Recognition of a Streptomyces Ig-like domain by a nanobody

The starting design is a 112-residue nanobody (VHH) set against the strands and adjoining loops of a bacterial Ig-like domain-containing protein from Streptomyces. All structures and outcomes here are computed predictions, and real binding may differ.

Target: MATASITVKANHTSVKARESVTLAGHAKDAKTGTKLVLQHMHNGKWTTLHANTTVKKGGVFKLTEKLRTKGTEHLRVSTSDGKTHSPTVTVKVH

Starting design: EVQLVESGGGLVQAGGSLRLSCVASGINSLGFPMAWYRQPPGNERDWVATIADGDTDYADSVKGRFTVSRDNAKNTLYLQMNSLEPEDTATYYCWDILNKIWGQGTLVTVSS

Modelled complex:
Amino acid sequence: MATASITVKANHTSVKARESVTLAGHAKDAKTGTKLVLQHMHNGKWTTLHANTTVKKGGVFKLTEKLRTKGTEHLRVSTSDGKTHSPTVTVKVH
Amino acid sequence: EVQLVESGGGLVQAGGSLRLSCVASGINSLGFPMAWYRQPPGNERDWVATIADGDTDYADSVKGRFTVSRDNAKNTLYLQMNSLEPEDTATYYCWDILNKIWGQGTLVTVSS
């Protein structure tokens, strides 16, 4: 079945460069084991980062990423096929 | 420290209702997924329901009978259980995926 929606929240909205942020959320109607990828906004386009996770029983997921570049990061979680994305999460990196 | 405490379990006759509570302390619960699991006697812990930022999902065996909800101001997760069946007998646990913690559990016994 196709993933209907993805919700996500970050445990921190401000971190120092090279510190980790954890994203956790729920992928409605996703099969257990569905791969989700982390994306960020780069030059007006969403670019897939190396971080990924799989959906656990109950639709829940969690991933952790170090944010290396200072500035404002716009992040989202997406299915691998790109058909379903979470809302944008903003993290300030200082 | 982060702590989850379940309550509201007890003995109830089939067809009855119970409302379980899970109070979280030391946790930022605003929008993060939380879940209810249950462990029937002699069996593995099974997923029951998930709530994330108002989005809910249920195991097929409880759909239409159980409702998960949350009061973020009180850091409390609820499970309303209606039309209880003997097969719902289990210790019920809440779970916080962000912090990877479980509560101690509350026992629900449904008599026929």

Residues are numbered sequentially along each chain, without an antibody numbering scheme. In the binder's CDR1, F32 lies against target K9, A10 and N11, while P33 covers target A24 and G25. Framework W47 meets the target loop at K57 and G58. CDR2 gathers around target H26 and K28, and in CDR3, I97 rests on target V60, F61 and K62, with L98 on target T22. Each mutant is made from the incumbent, the best design so far.

1. G31D replaces a CDR1 glycine that only grazes target K9. Compared with the incumbent, the mutant shows a predicted loss of affinity and is set aside. It has no reliably modelled pose, so contacts cannot explain why an acid near a lysine fails to help.

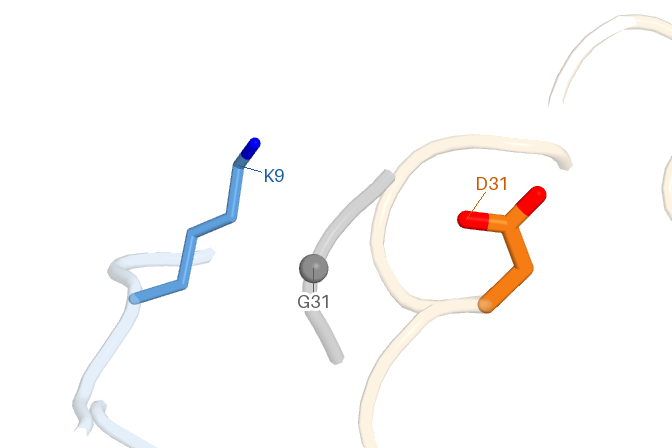
G31D is laid onto the earlier pose near target K9, with the old residue gray, the new orange and the target's blue. Throughout, dashed lines are the polar contacts of just the one model drawn; the discussion ignores those that don't recur across predictions.

2. L98N replaces the CDR3 leucine resting on target T22. This mutant is predicted to bind less tightly than the incumbent, and leucine stays. Its placement is uncertain, but a polar amide may be a poor substitute for nonpolar contact with the threonine.

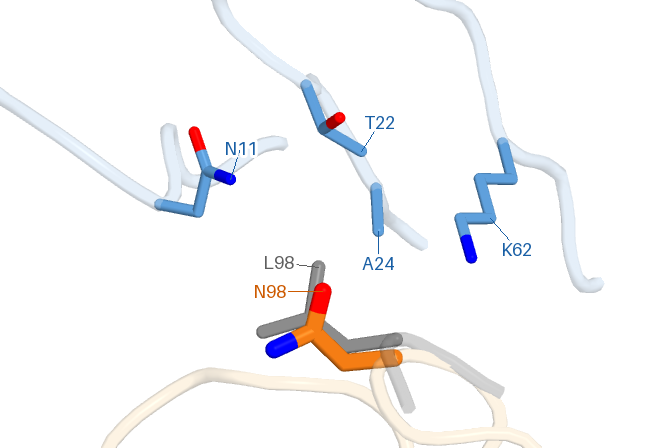
L98N is shown with target N11, T22, A24 and K62.

3. A52Q lengthens a CDR2 side chain that touches target H26. Taken alone, the replacement is expected to tighten binding, and the mutant becomes the incumbent. Q52 lies along target T7, G25 and H26, hydrogen-bonding to T7 and the H26 backbone, while binder I97 gains a backbone hydrogen bond to target K62. Glutamine probably reaches polar groups on neighbouring strands that alanine cannot engage.

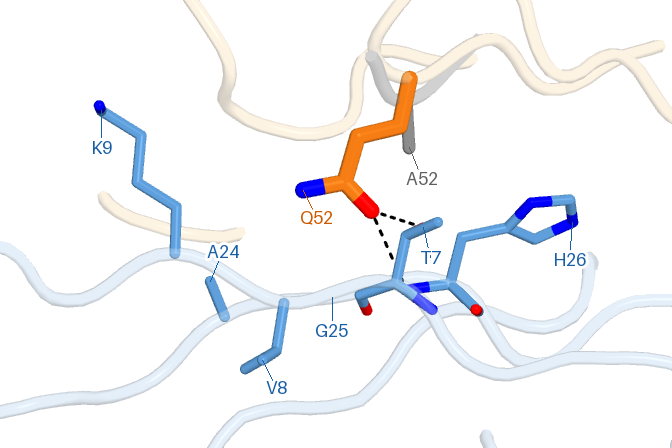
A52Q is shown among target T7, G25 and H26.

4. T50Y replaces a CDR2 threonine that touches target H26 and hydrogen-bonds to the backbone of target G58. Relative to the incumbent, predicted affinity falls sharply, and threonine stays. No dependable pose emerges; the ring probably crowds a space suited to a short hydroxyl-bearing side chain.

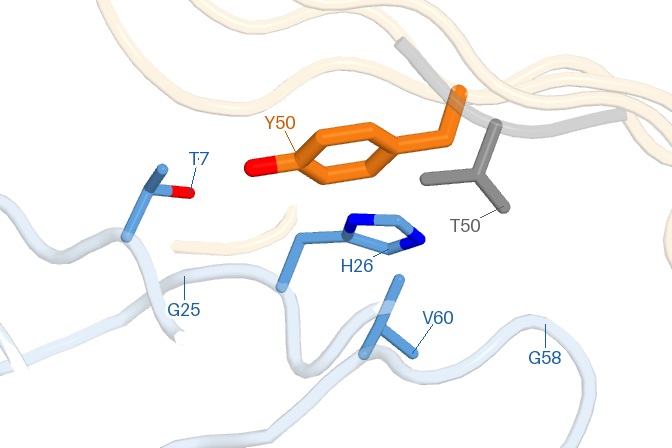
T50Y is shown with target H26, G58 and V60.

5. P33L replaces the CDR1 proline covering target A24 and G25. The mutant is computed to bind far less tightly than the incumbent and is dropped. It cannot be placed with confidence. These small target residues plausibly form a flat patch that a compact ring fits better than a projecting side chain.

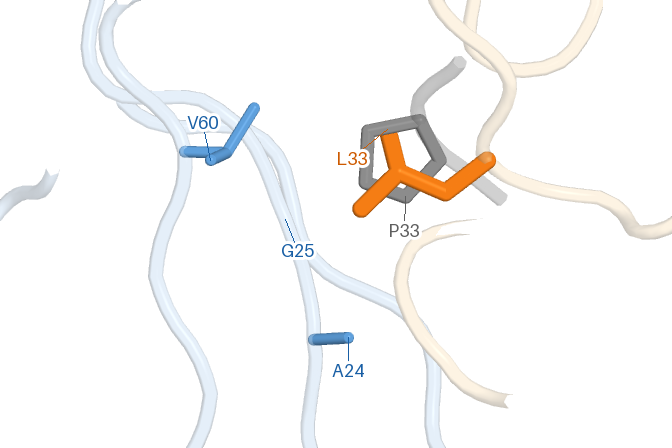
P33L is shown with target A24, G25 and V60.

6. D57S replaces a CDR2 aspartate that touches target H26 and hydrogen-bonds to the backbone of target D29, close to that residue's own negative charge. On its own, the replacement is predicted to strengthen binding, and it is carried forward. S57 hydrogen-bonds to target H26, and binder Q52 gains a bond to the target A24 backbone. Binder D55 loses its hydrogen bond to target H26 and its salt bridge to target K28. The new bonds and relief of repulsion apparently outweigh those losses.

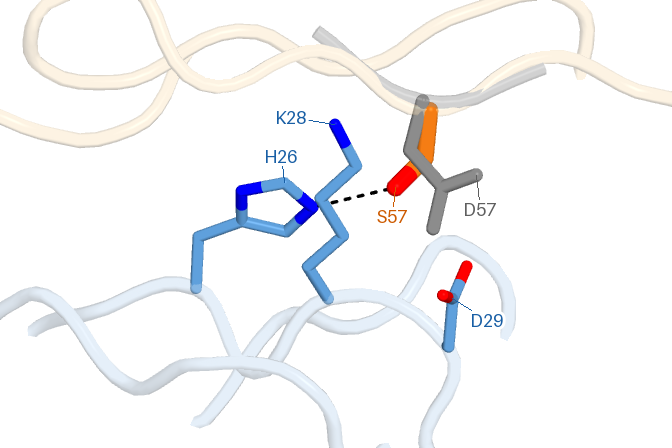
D57S is shown beside target H26, K28 and D29.

7. D53F replaces a CDR2 aspartate that scarcely reaches target T7. Against the incumbent, the mutant shows a computed gain in affinity and takes its place. F53 settles against T7, as does binder D55, although binder L98 leaves target T22. The ring likely supplies a nonpolar face for the threonine's methyl group.

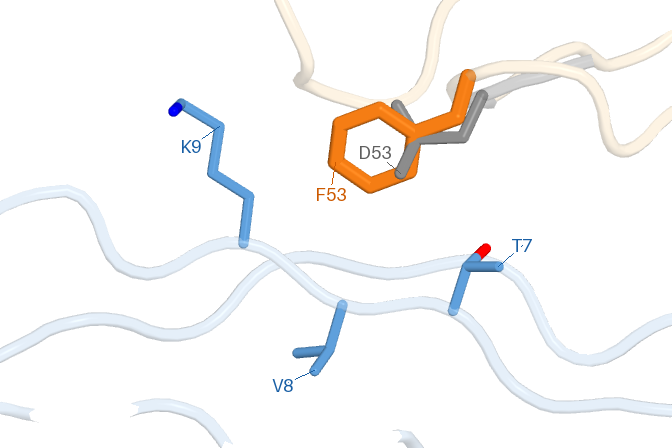
D53F is shown with target T7, V8 and K9.

8. F53L exchanges that ring, seated on target T7, for a branched aliphatic group. The mutant is predicted to bind less tightly than the incumbent, so phenylalanine remains. L53 makes no persistent target contact, suggesting that hydrophobicity is insufficient without the ring's reach or flatness.

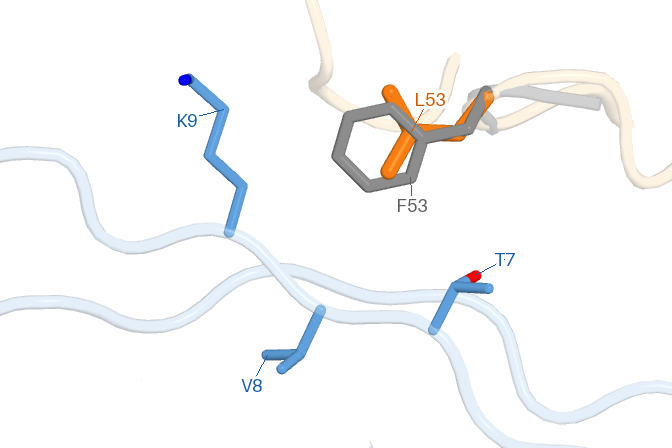
F53L is shown with target T7, V8 and K9.

9. T50R+F53A alters both the threonine contacting target H26 and G58 and the ring on target T7. Taken together, the replacements are expected to weaken binding greatly, and neither is kept. The pose is uncertain. Crowding by arginine and loss of the ring are both plausible causes, but their shares cannot be separated.

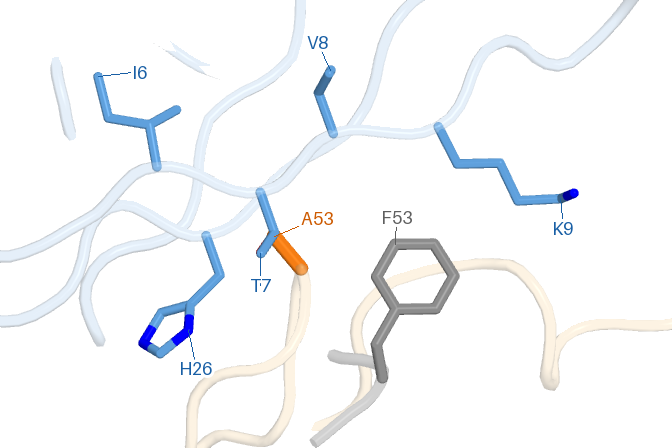
F53A is laid onto the earlier pose near target T7, K9 and H26.

10. P33L again replaces the proline over target A24 and G25, now in a binder carrying F53 and S57. Compared with the incumbent, it shows a large predicted loss of affinity and is discarded. Again no reliable pose results, suggesting a local mismatch that the CDR2 changes do not relieve.

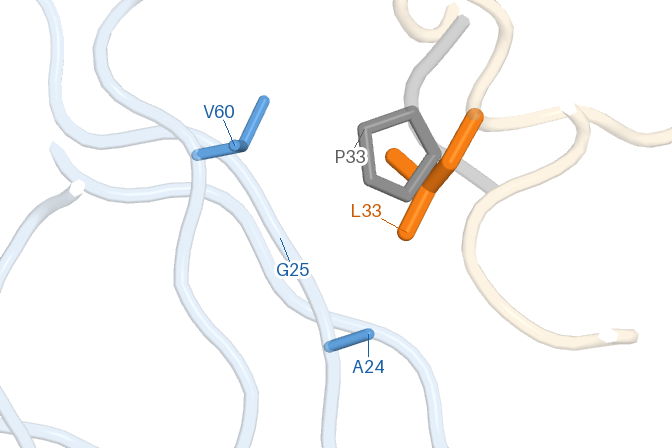
P33L is shown beside target A24, G25 and V60.

11. L98A shortens the CDR3 leucine, whose backbone now hydrogen-bonds to target K62. The mutant is modelled as binding less tightly than the incumbent and is not kept. A98 only brushes target A24 and K62, and the hydrogen bond is gone. Side-chain bulk may help hold this loop in position.

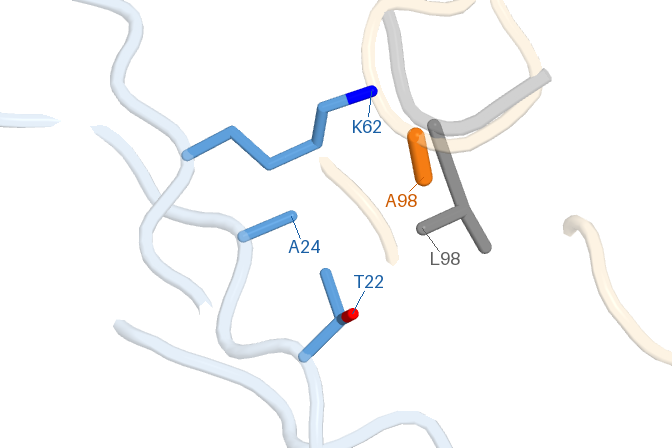
L98A is shown with target T22, A24 and K62.

12. L30F+D55G replaces a CDR1 leucine that skims target K9 and a CDR2 aspartate that now hydrogen-bonds to target S5 and touches target T7. As a pair, they are predicted to weaken binding greatly, and the incumbent stands. No convincing pose is found. Glycine removes the aspartate's side chain and may loosen CDR2, but the added ring could also be responsible.

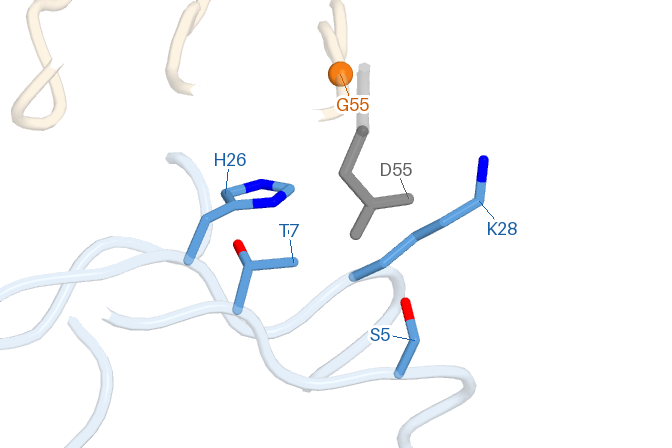
D55G is shown with target S5, T7, H26 and K28.

13. I97F+L98F makes adjacent CDR3 residues aromatic. I97 lies on target V60 and F61, and both old residues form backbone hydrogen bonds to target K62. Relative to the incumbent, the mutant gains predicted affinity, and both replacements are adopted. F97 covers target V60, F61 and K62, F98 spreads over target N11, T22 and A24, and binder P33 gains contact with target V60. Broader packing seems to repay the loss of the backbone bonds, though this mutant cannot apportion the credit.

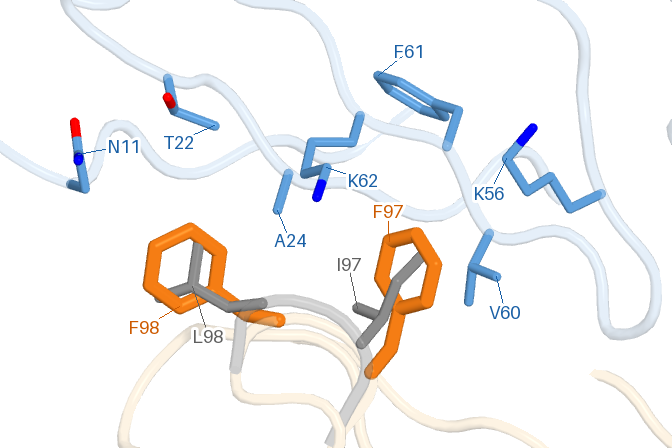
I97F+L98F is shown among target N11, T22, A24, V60, F61 and K62.

14. P33D+S57E puts acids in place of the proline on target A24, G25 and V60 and the serine bonded to target H26. The mutant is computed to bind far less tightly than the incumbent and is dropped. Its placement is unresolved. D33 may bury a charge against a nonpolar patch, and E57 may restore repulsion with target D29.

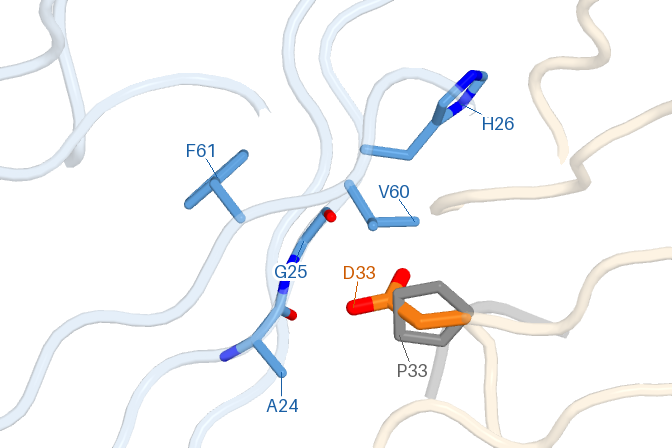
P33D is laid onto the earlier pose near target A24, G25 and V60.

15. P33I puts a β-branched side chain in place of the same proline on target A24, G25 and V60. By itself, it is expected to weaken binding greatly, and proline stays. No trustworthy pose emerges. As with leucine, nonpolar character apparently cannot replace proline's compact shape or backbone constraint.

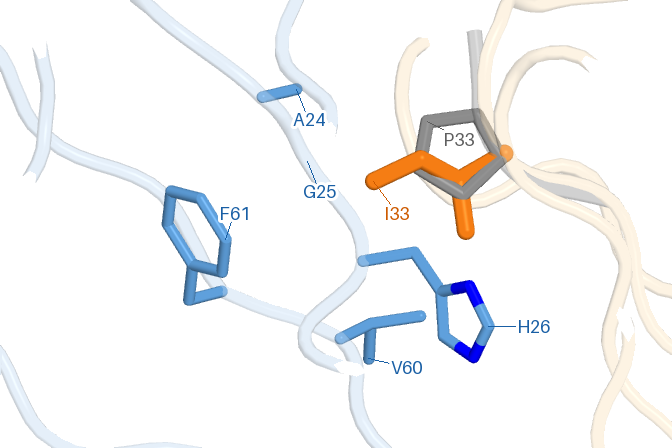
P33I is laid onto the earlier pose near target A24, G25 and V60.

16. F97I restores isoleucine where the ring covers target V60, F61 and K62. Compared with the incumbent, the mutant loses predicted affinity, so F97 remains. I97 still meets V60 and F61 but no longer lies against K62, while binder F98 gains a backbone hydrogen bond to that lysine. This isolates a contribution from F97, probably through contact with the lysine's aliphatic stem.

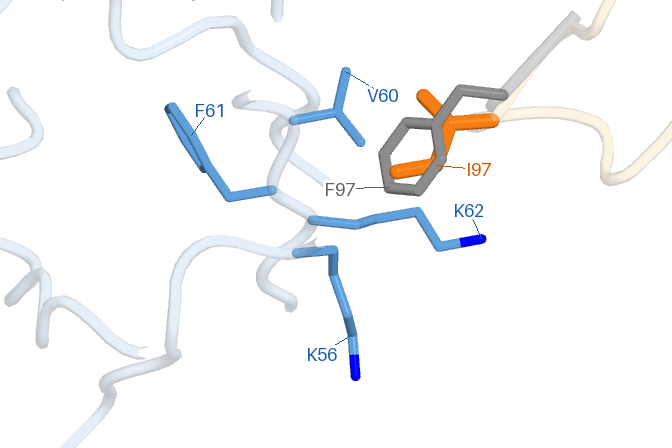
F97I is shown with target K56, V60, F61 and K62.

The best design overall is mutant 13, carrying A52Q+D53F+D57S+I97F+L98F. It is predicted to bind far more tightly than the starting design, with a confidently modelled interface.

Final design: EVQLVESGGGLVQAGGSLRLSCVASGINSLGFPMAWYRQPPGNERDWVATIQFGDTSYADSVKGRFTVSRDNAKNTLYLQMNSLEPEDTATYYCWDFFNKIWGQGTLVTVSS

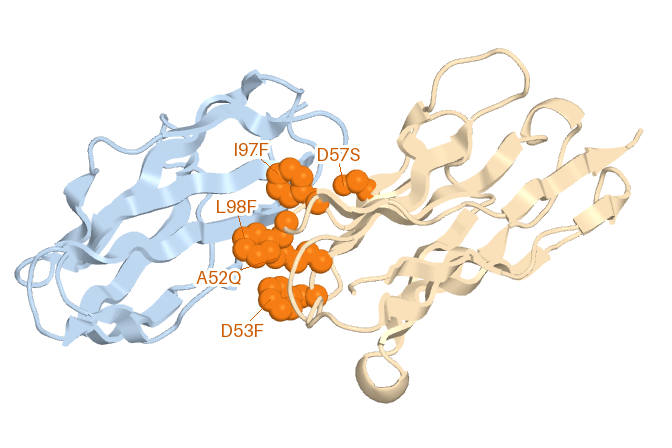
The final complex shows the target in pale blue and the binder in pale orange, with side chains that differ from the start as orange spheres.

The predictions favor a binder that keeps compact residues where the fit appears close: proline at 33 over target A24, G25 and V60, and threonine at 50 beside target H26 and G58. Binder F32 and W47 also form part of the interface, though neither is varied. Around target T7 and H26, the preference is for neutral hydrogen-bonding side chains, glutamine at binder position 52 and serine at 57. Binder D55 bonds to target S5, but its separate value is untested.

Aromatic rings are favored at binder position 53, against target T7 and K9, and at 97, against target V60, F61 and K62. Position 98 appears to need nonpolar bulk, although phenylalanine's advantage over leucine is not isolated. The predictions argue against replacing binder P33, enlarging T50, trading the rings at 53 or 97 for aliphatic groups, making 98 small or polar, and placing an acid at 31 or 57.